# Nanobody design against a Parashewanella ribosomal protein bS18-alanine N-acetyltransferase

Target: MNTTAQNQFKFVTTKKQHLEQILEIENSAHSYPWSESNLSSCFSRLYHNTGVELNGKLVAFSIIHQVVDESTLMDICVHPNYQGFGFGKQLLIHAIDQAKNRNSAVMMLEVRASNHKALSLYEHLGFTETHRRKEYYQADSKREDAIMMELRFD

Starting nanobody, numbered sequentially rather than by an antibody scheme: QVQLQESGGGLVQPGGSLRLSCAASGDFFDGFAVGWYRQAPGHQRELVAVKFSDGAELYTESVKGRFTISRDNARKMVYLQMNSLKPEDTAVYYCNARRVVRSGGRVSYYDYWGQGTQVTVSS

In silico complex, binder last:
Amino acid sequence: MNTTAQNQFKFVTTKKQHLEQILEIENSAHSYPWSESNLSSCFSRLYHNTGVELNGKLVAFSIIHQVVDESTLMDICVHPNYQGFGFGKQLLIHAIDQAKNRNSAVMMLEVRASNHKALSLYEHLGFTETHRRKEYYQADSKREDAIMMELRFD
Amino acid sequence: QVQLQESGGGLVQPGGSLRLSCAASGDFFDGFAVGWYRQAPGHQRELVAVKFSDGAELYTESVKGRFTISRDNARKMVYLQMNSLKPEDTAVYYCNARRVVRSGGRVSYYDYWGQGTQVTVSS
Repeated sequence: MNTTAQNQFKFVTTKKQHLEQILEIENSAHSYPWSESNLSSCFSRLYHNTGVELNGKLVAFSIIHQVVDESTLMDICVHPNYQGFGFGKQLLIHAIDQAKNRNSAVMMLEVRASNHKALSLYEHLGFTETHRRKEYYQADSKREDAIMMELRFD
Repeated sequence: QVQLQESGGGLVQPGGSLRLSCAASGDFFDGFAVGWYRQAPGHQRELVAVKFSDGAELYTESVKGRFTISRDNARKMVYLQMNSLKPEDTAVYYCNARRVVRSGGRVSYYDYWGQGTQVTVSS
């Protein structure tokens, strides 16, 4: 028998049937959201997609692409109403653990240089900067640098 | 606009129980995430428990199984039942209500705090 504390939330594998919820989260949380087309293309065999369900509702998701021993965090997103409660951190820790279980040697990501909250989280979890792509991201009237980071498991 | 008023704090023996109450006034309550935070001397304010508008609950690890958050939307009340109290639970407890509303490309952030009520667990 489960208690409320033991079932506060659960990780679920997200599938194409969750696309509408994923789009809602993506569009509500990001200034530059992915298109429906881009998100829908992430349900093929090399993708490992996880969500956080709270009371039957998807409140966060992550999309990991993995080829052999290299994984990439393609997207991670928490609905604004559920931000500030640790769901993003828990989801990323879970994704890292699952990538290790799939024998990944490294997890890589890219992030806008201005996204200090995400950068702080990634650094806290052991990601380190490998390089920057100058003026990579669109940002209003000018472009913004991308920071490339990695977490090695080997 | 929401105003929050806590009550029910006090001095209690280890192993004892205490029930905190938070009365909300104003128009916004049903759509809010409501919760309790605490701050001990020399520490940052930390989440204790939150209850979302859809009924989901979260608890900080140190209080799981001992504390229960509840809410009464009709009366605009938030409660924290604290059982099996320990000296490390000593803190000022704050009621919080927050909501993010997205409408027409605008995002509105609502974040309201009470004044706090002292809970002291001492033998």

Every structure and outcome here reflects a computational prediction, not a laboratory measurement.

## CDR2 and the surface around target Leu54 and Phe85

Round 1 changed nanobody valine 50 to tyrosine, alanine 56 to phenylalanine and tyrosine 59 to serine, and was predicted to reduce affinity sharply. In the starting design, the current lead, Val50 rested on target Phe85, Ala56 rested on target Leu54, and the Tyr59 backbone hydrogen-bonded to target Gln8. The variant had no reliable binding pose, perhaps because the new rings crowded sites suited to small residues.

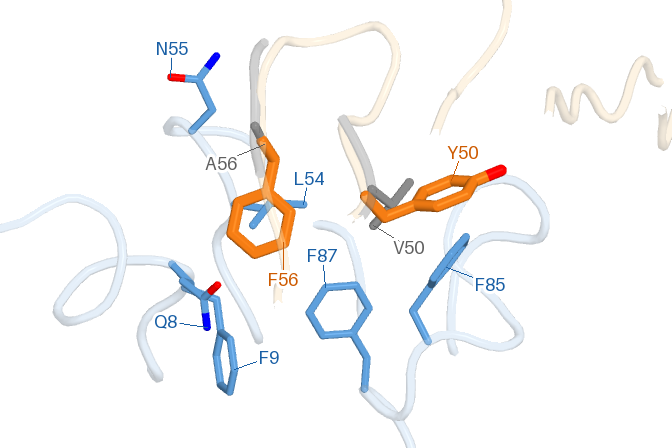
Valine 50 to tyrosine and alanine 56 to phenylalanine, overlaid on the earlier pose near target Leu54 and Phe85, with old side chains gray, new ones orange and target residues blue. The close-ups each come from a single predicted structure, whose polar contacts are dashed; the description keeps to bonds found in a majority of the models.

Round 2 changed aspartate 54 to glutamate and leucine 58 to isoleucine, with essentially no predicted effect on binding. The longer Glu54 kept the hydrogen bond to target Tyr82 and added packing against Tyr82 and Lys57. Ile58 still touched target Phe85 and Phe87 but no longer Gln8, and the Tyr59 backbone bond disappeared. Gains and losses may have cancelled, and neither mutation was kept.

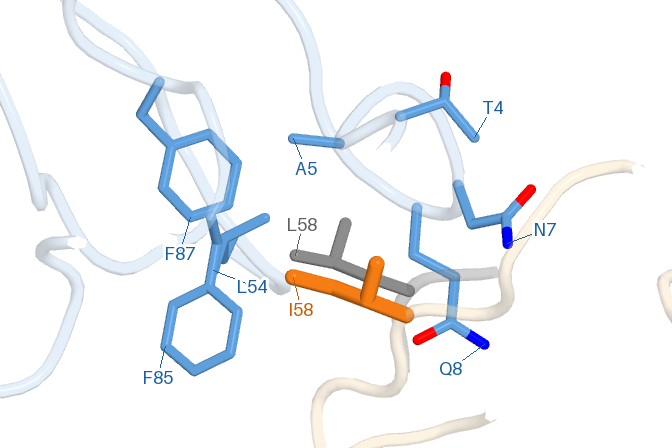
Leucine 58 to isoleucine beside target Gln8, Phe85 and Phe87.

Round 3, phenylalanine 52 to tyrosine with arginine 102 to asparagine, left the nanobody far less potent in prediction. Phe52 had nestled among target Leu54, Tyr82 and Phe85, while Arg102 in CDR3 bonded to the target Ser28 backbone. No dependable pose remained. A hydroxyl could be costly in that greasy site, or asparagine too short to reach.

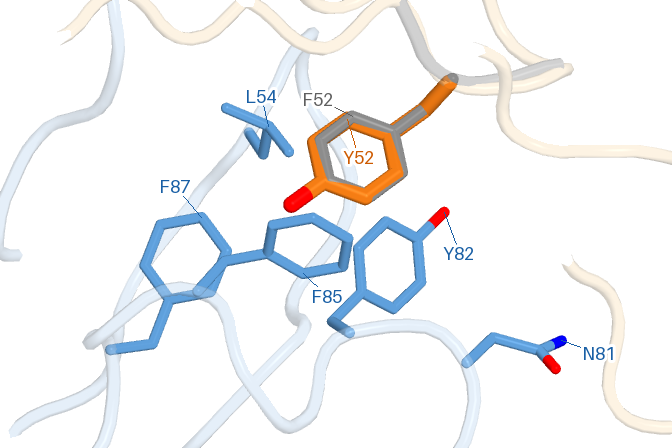
Phenylalanine 52 to tyrosine, overlaid on the earlier pose near target Leu54, Tyr82 and Phe85.

Round 4, phenylalanine 52 to histidine with alanine 56 to leucine, was a large step backward in modelled binding. Both original residues touched target Leu54, and the variant could not be placed with confidence. A more polar ring and a bulkier neighbor could each have disturbed that patch.

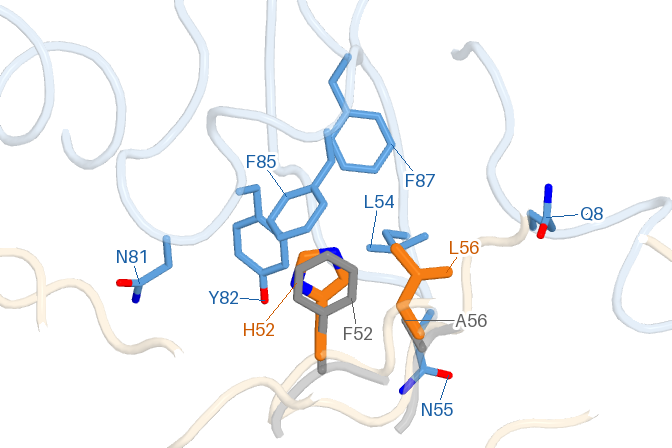
Phenylalanine 52 to histidine and alanine 56 to leucine, overlaid on the earlier pose around target Leu54 and Tyr82.

After round 5 changed phenylalanine 52 to leucine and glutamate 57 to arginine, the nanobody was expected to bind much more loosely. The pose was again uncertain. Glu57 had only grazed target Gln8, which casts suspicion on the loss of the flat Phe52 ring, though the charge reversal may also have mattered.

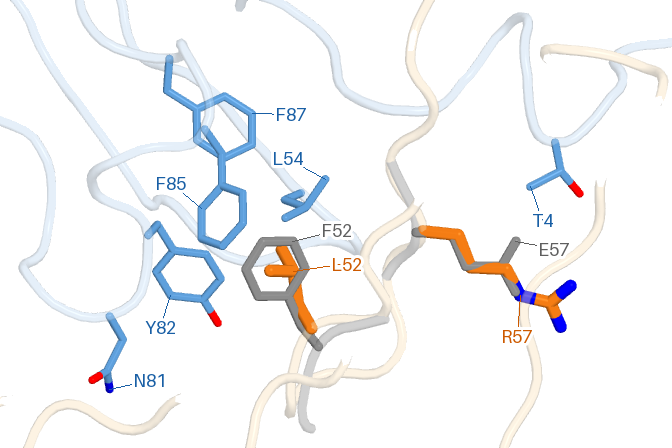
Phenylalanine 52 to leucine and glutamate 57 to arginine, overlaid on the earlier pose near target Thr4, Leu54 and Phe85.

Round 6, valine 50 to asparagine with leucine 58 to phenylalanine, was predicted to weaken binding greatly. Both original side chains lay against target Phe85, and no convincing pose survived. An amide is a poor substitute in a hydrophobic contact, and a rigid ring might not fit where leucine and isoleucine had.

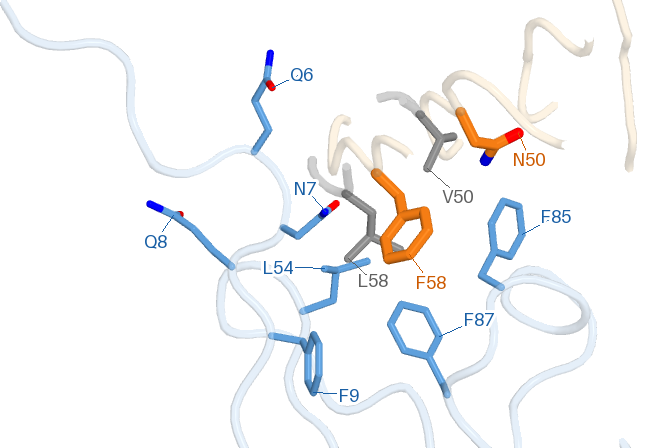
Valine 50 to asparagine and leucine 58 to phenylalanine near target Gln8, Phe85 and Phe87.

## CDR2 and CDR3 along the target loop from Pro80 to Phe85

Round 7 changed aspartate 54 to arginine, arginine 98 to tyrosine and valine 100 to isoleucine, and was computed to be strongly affinity-reducing. Asp54 had bonded to target Tyr82, Arg98 had leaned on Phe85, and Val100 had touched Pro80 and made a backbone bond to Asn81. The pose became unreliable, possibly because Arg54 brought positive charge near target Lys57.

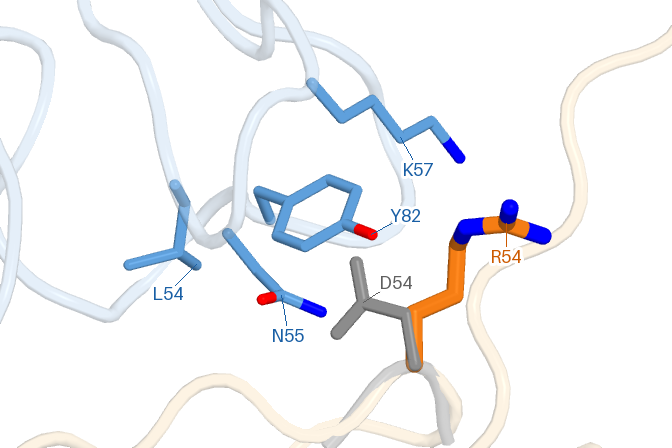
Aspartate 54 to arginine, overlaid on the earlier pose near target Lys57 and Tyr82.

In round 8, valine 50 to threonine with alanine 56 to tyrosine had a very unfavorable predicted effect, with no trustworthy pose. Threonine matches valine's shape but offers target Phe85 a hydroxyl, and tyrosine again put bulk beside target Leu54. Either could have been responsible.

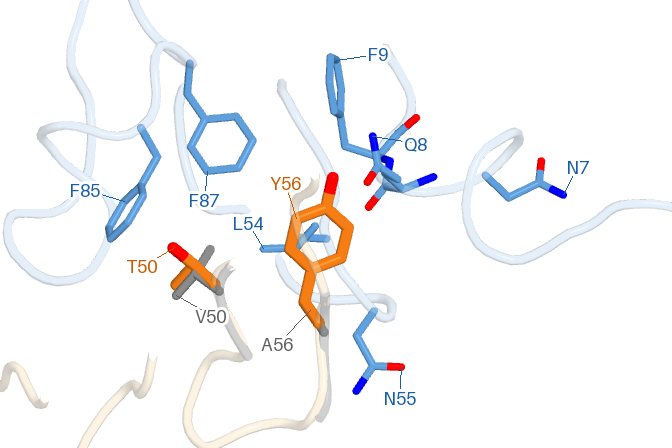
Valine 50 to threonine and alanine 56 to tyrosine, overlaid on the earlier pose near target Leu54 and Phe85.

Round 9, phenylalanine 52 to leucine with valine 100 to phenylalanine, made the modelled binder far less potent than the current lead. Its position on the target was unresolved. Leucine may have underfilled the site by target Tyr82, while the new ring may have crowded target Pro80.

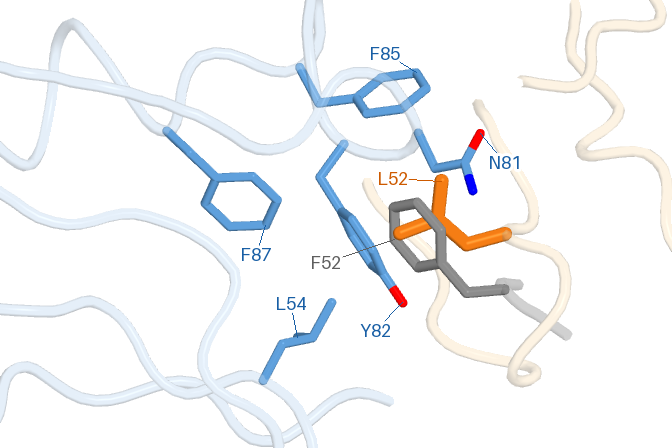
Phenylalanine 52 to leucine among target Leu54, Tyr82 and Phe85.

Round 10 changed alanine 56 to tyrosine, leucine 58 to glycine and tyrosine 59 to leucine, a major setback for predicted binding. No pose was credible. Besides enlarging position 56, it removed the side chain that had covered target Gln8, Phe85 and Phe87, plausibly leaving a hole.

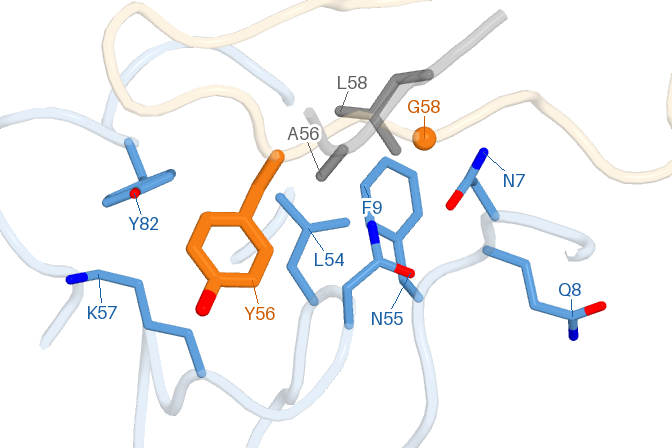
Alanine 56 to tyrosine and leucine 58 to glycine near target Gln8 and Leu54.

After round 11 changed arginine 98 to lysine and arginine 102 to lysine, the nanobody was expected to bind more tightly. Lys98 kept the contact with target Phe85 and added Gly84. Lys102 still lay against target Ser28, but its hydrogen bonding moved from that residue's backbone to those of Asn27 and His30. Nanobody Val100 also reached target Gln83. Slimmer side chains may have let CDR3 settle closer while keeping its charge. Both lysines entered the current lead.

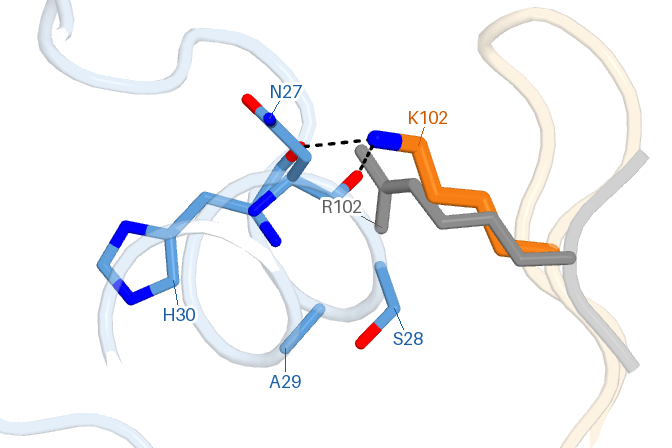
Arginine 102 to lysine beside target Asn27, Ser28 and His30, with the old binder overlaid on the new pose.

## The rim, from the target's N-terminus to Ser31 and Lys117

Round 12 changed alanine 33 to isoleucine in CDR1, glutamate 57 to leucine and tyrosine 59 to aspartate, and was predicted to weaken binding. The nanobody shifted: Ile33 met target Asn81, whereas alanine had touched Phe85, and Leu57 remained marginal. Asp59 lost the backbone bond to target Gln8 and merely brushed Asn7. Nanobody Lys64 and Val100 lost target Gln8 and Gln83, respectively. New packing by nanobody Leu47, Ala56 and Leu58 apparently did not compensate.

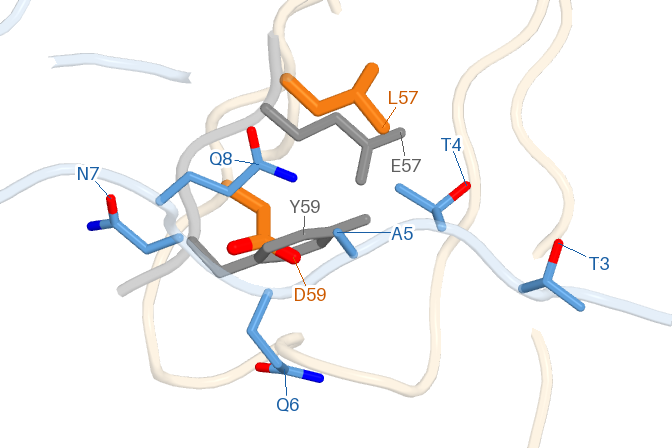
Glutamate 57 to leucine and tyrosine 59 to aspartate near target Ala5, Asn7 and Gln8.

Round 13 combined phenylalanine 52 to leucine, valine 100 to proline and glycine 105 to lysine, and came out as strongly affinity-reducing in the prediction. Gly105 had hardly touched target Ser31, and without a reliable pose the lysine could not be judged. Proline may have distorted CDR3 beside target Pro80, but every replacement of Phe52 had coincided with such a collapse.

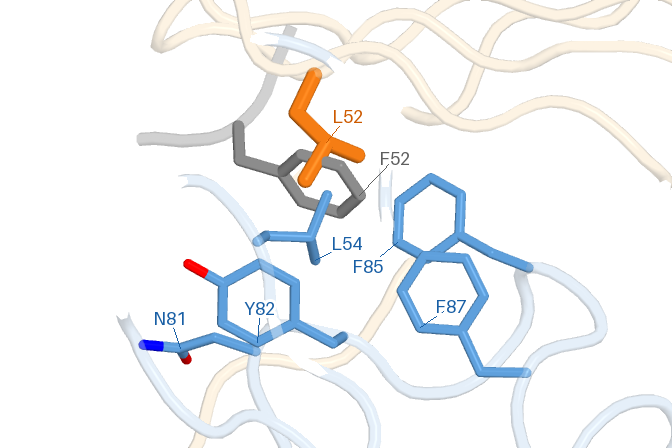
Phenylalanine 52 to leucine beside target Leu54, Tyr82 and Phe85.

For round 14, valine 100 to threonine with tyrosine 109 to glutamate, the computed effect on binding was about nil. Thr100 held target Pro80 but lost Gln83. Glu109 formed a salt bridge with target Lys117, which tyrosine had only skimmed, and nanobody Leu58 picked up target Phe9. These changes may have offset one another, and the current lead stood.

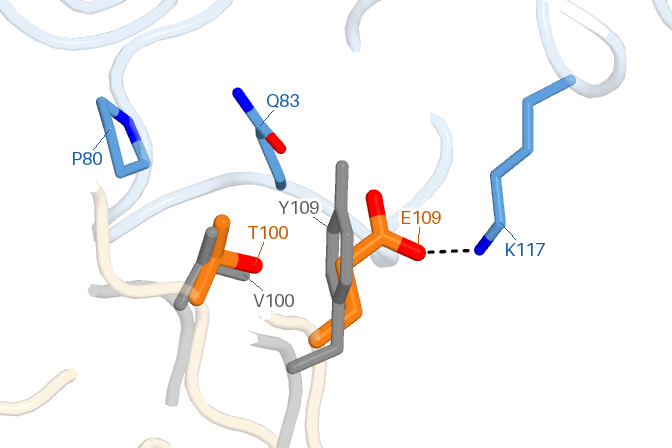
Valine 100 to threonine and tyrosine 109 to glutamate near target Pro80, Gln83 and Lys117.

Round 15, tyrosine 59 to tryptophan with glycine 105 to arginine, made the nanobody more potent in prediction. Trp59 preserved the backbone bond to target Gln8, though nanobody Lys64 lost its contact there. Where glycine had offered almost nothing, Arg105 hydrogen-bonded to target Ser31, lay against Tyr32 and formed a salt bridge with Asp140. That suggests arginine drove the gain, although it was not tested alone. Both mutations were carried forward.

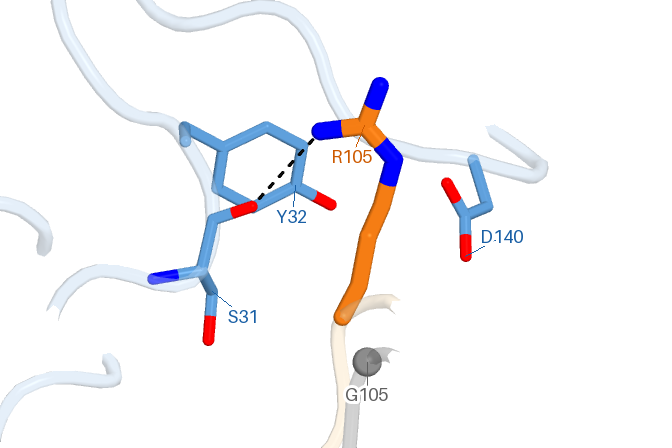
Glycine 105 to arginine beside target Ser31, Tyr32 and Asp140.

Round 16 changed aspartate 30 to glycine, serine 53 to histidine and valine 107 to leucine, improving modelled binding over the current lead. His53 hydrogen-bonded to target Asn81 and packed against Asn81 and Tyr82, where serine had barely reached. Leu107 turned a glancing contact with target Ala29 into packing, and nanobody Trp59 settled against target Gln8. The larger side chains probably filled gaps at the rim. Position 30 made no steady contact either way, so its role was unclear. All three mutations were kept.

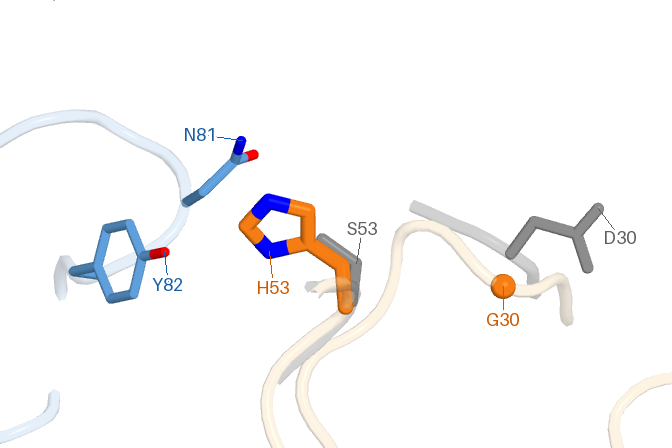
Serine 53 to histidine and aspartate 30 to glycine, with target Asn81 and Tyr82.

After round 17, valine 100 to isoleucine with tyrosine 109 to glutamate, the nanobody was expected to bind much as before. Ile100 reproduced valine's contacts with target Pro80 and Gln83. Glu109 traded tyrosine's packing on target Lys117 for a salt bridge, which may have been worth little if exposed to water. Neither was kept.

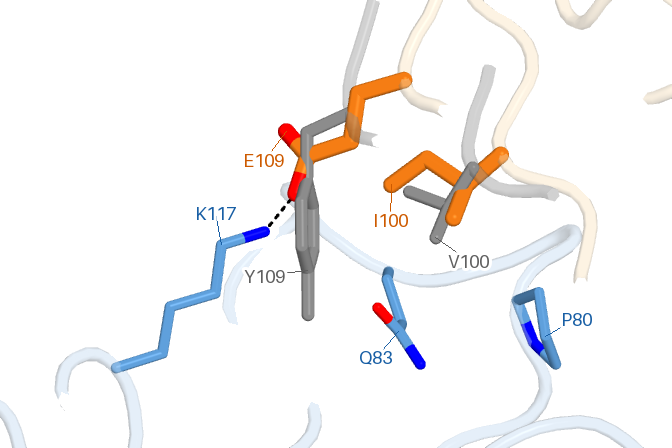
Valine 100 to isoleucine and tyrosine 109 to glutamate near target Pro80, Gln83 and Lys117.

## The whole interface

The best design came from round 16 and carried the mutations of rounds 11, 15 and 16. It had a confidently modelled interface and was predicted to bind far better than the starting nanobody.

Final nanobody: QVQLQESGGGLVQPGGSLRLSCAASGDFFGGFAVGWYRQAPGHQRELVAVKFHDGAELWTESVKGRFTISRDNARKMVYLQMNSLKPEDTAVYYCNAKRVVKSGRRLSYYDYWGQGTQVTVSS

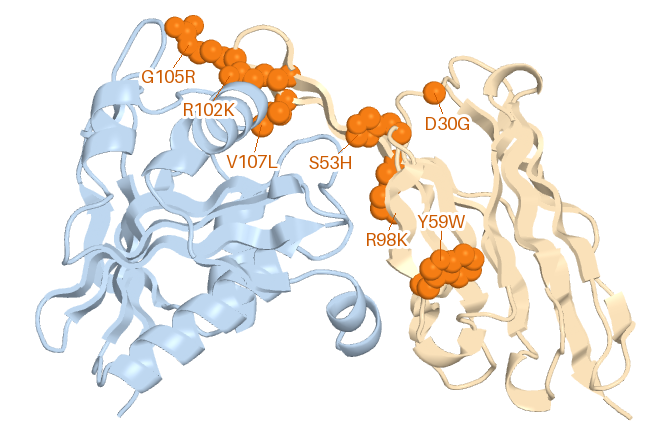
The final complex, with the target pale blue, the nanobody pale orange and side chains that differ from the start as orange spheres.

The predictions favor preserving the hydrophobic core against target Leu54, Tyr82, Phe85 and Phe87: phenylalanine at nanobody position 52, small nonpolar residues at 33, 50 and 56, and leucine or isoleucine at 58. Beside it, they favor an acid at 54 facing target Tyr82 and Lys57, histidine at 53 for Asn81, and an aromatic residue at 59 with its backbone bonded to Gln8.

In CDR3, they favor lysine at 98 against target Gly84 and Phe85, lysine at 102 for the backbone of Asn27 and His30, arginine at 105 for Ser31, Tyr32 and Asp140, and leucine at 107 on Ala29. Position 100 appears to accept compact branched residues, and 109 either tyrosine or glutamate.

They argue against replacing Phe52, enlarging Ala56, or putting polar or bulky residues at 50. Because mutations always came in combination, these preferences remain inferences, but the predicted gains all came from leaving those core residues intact and extending contacts around them.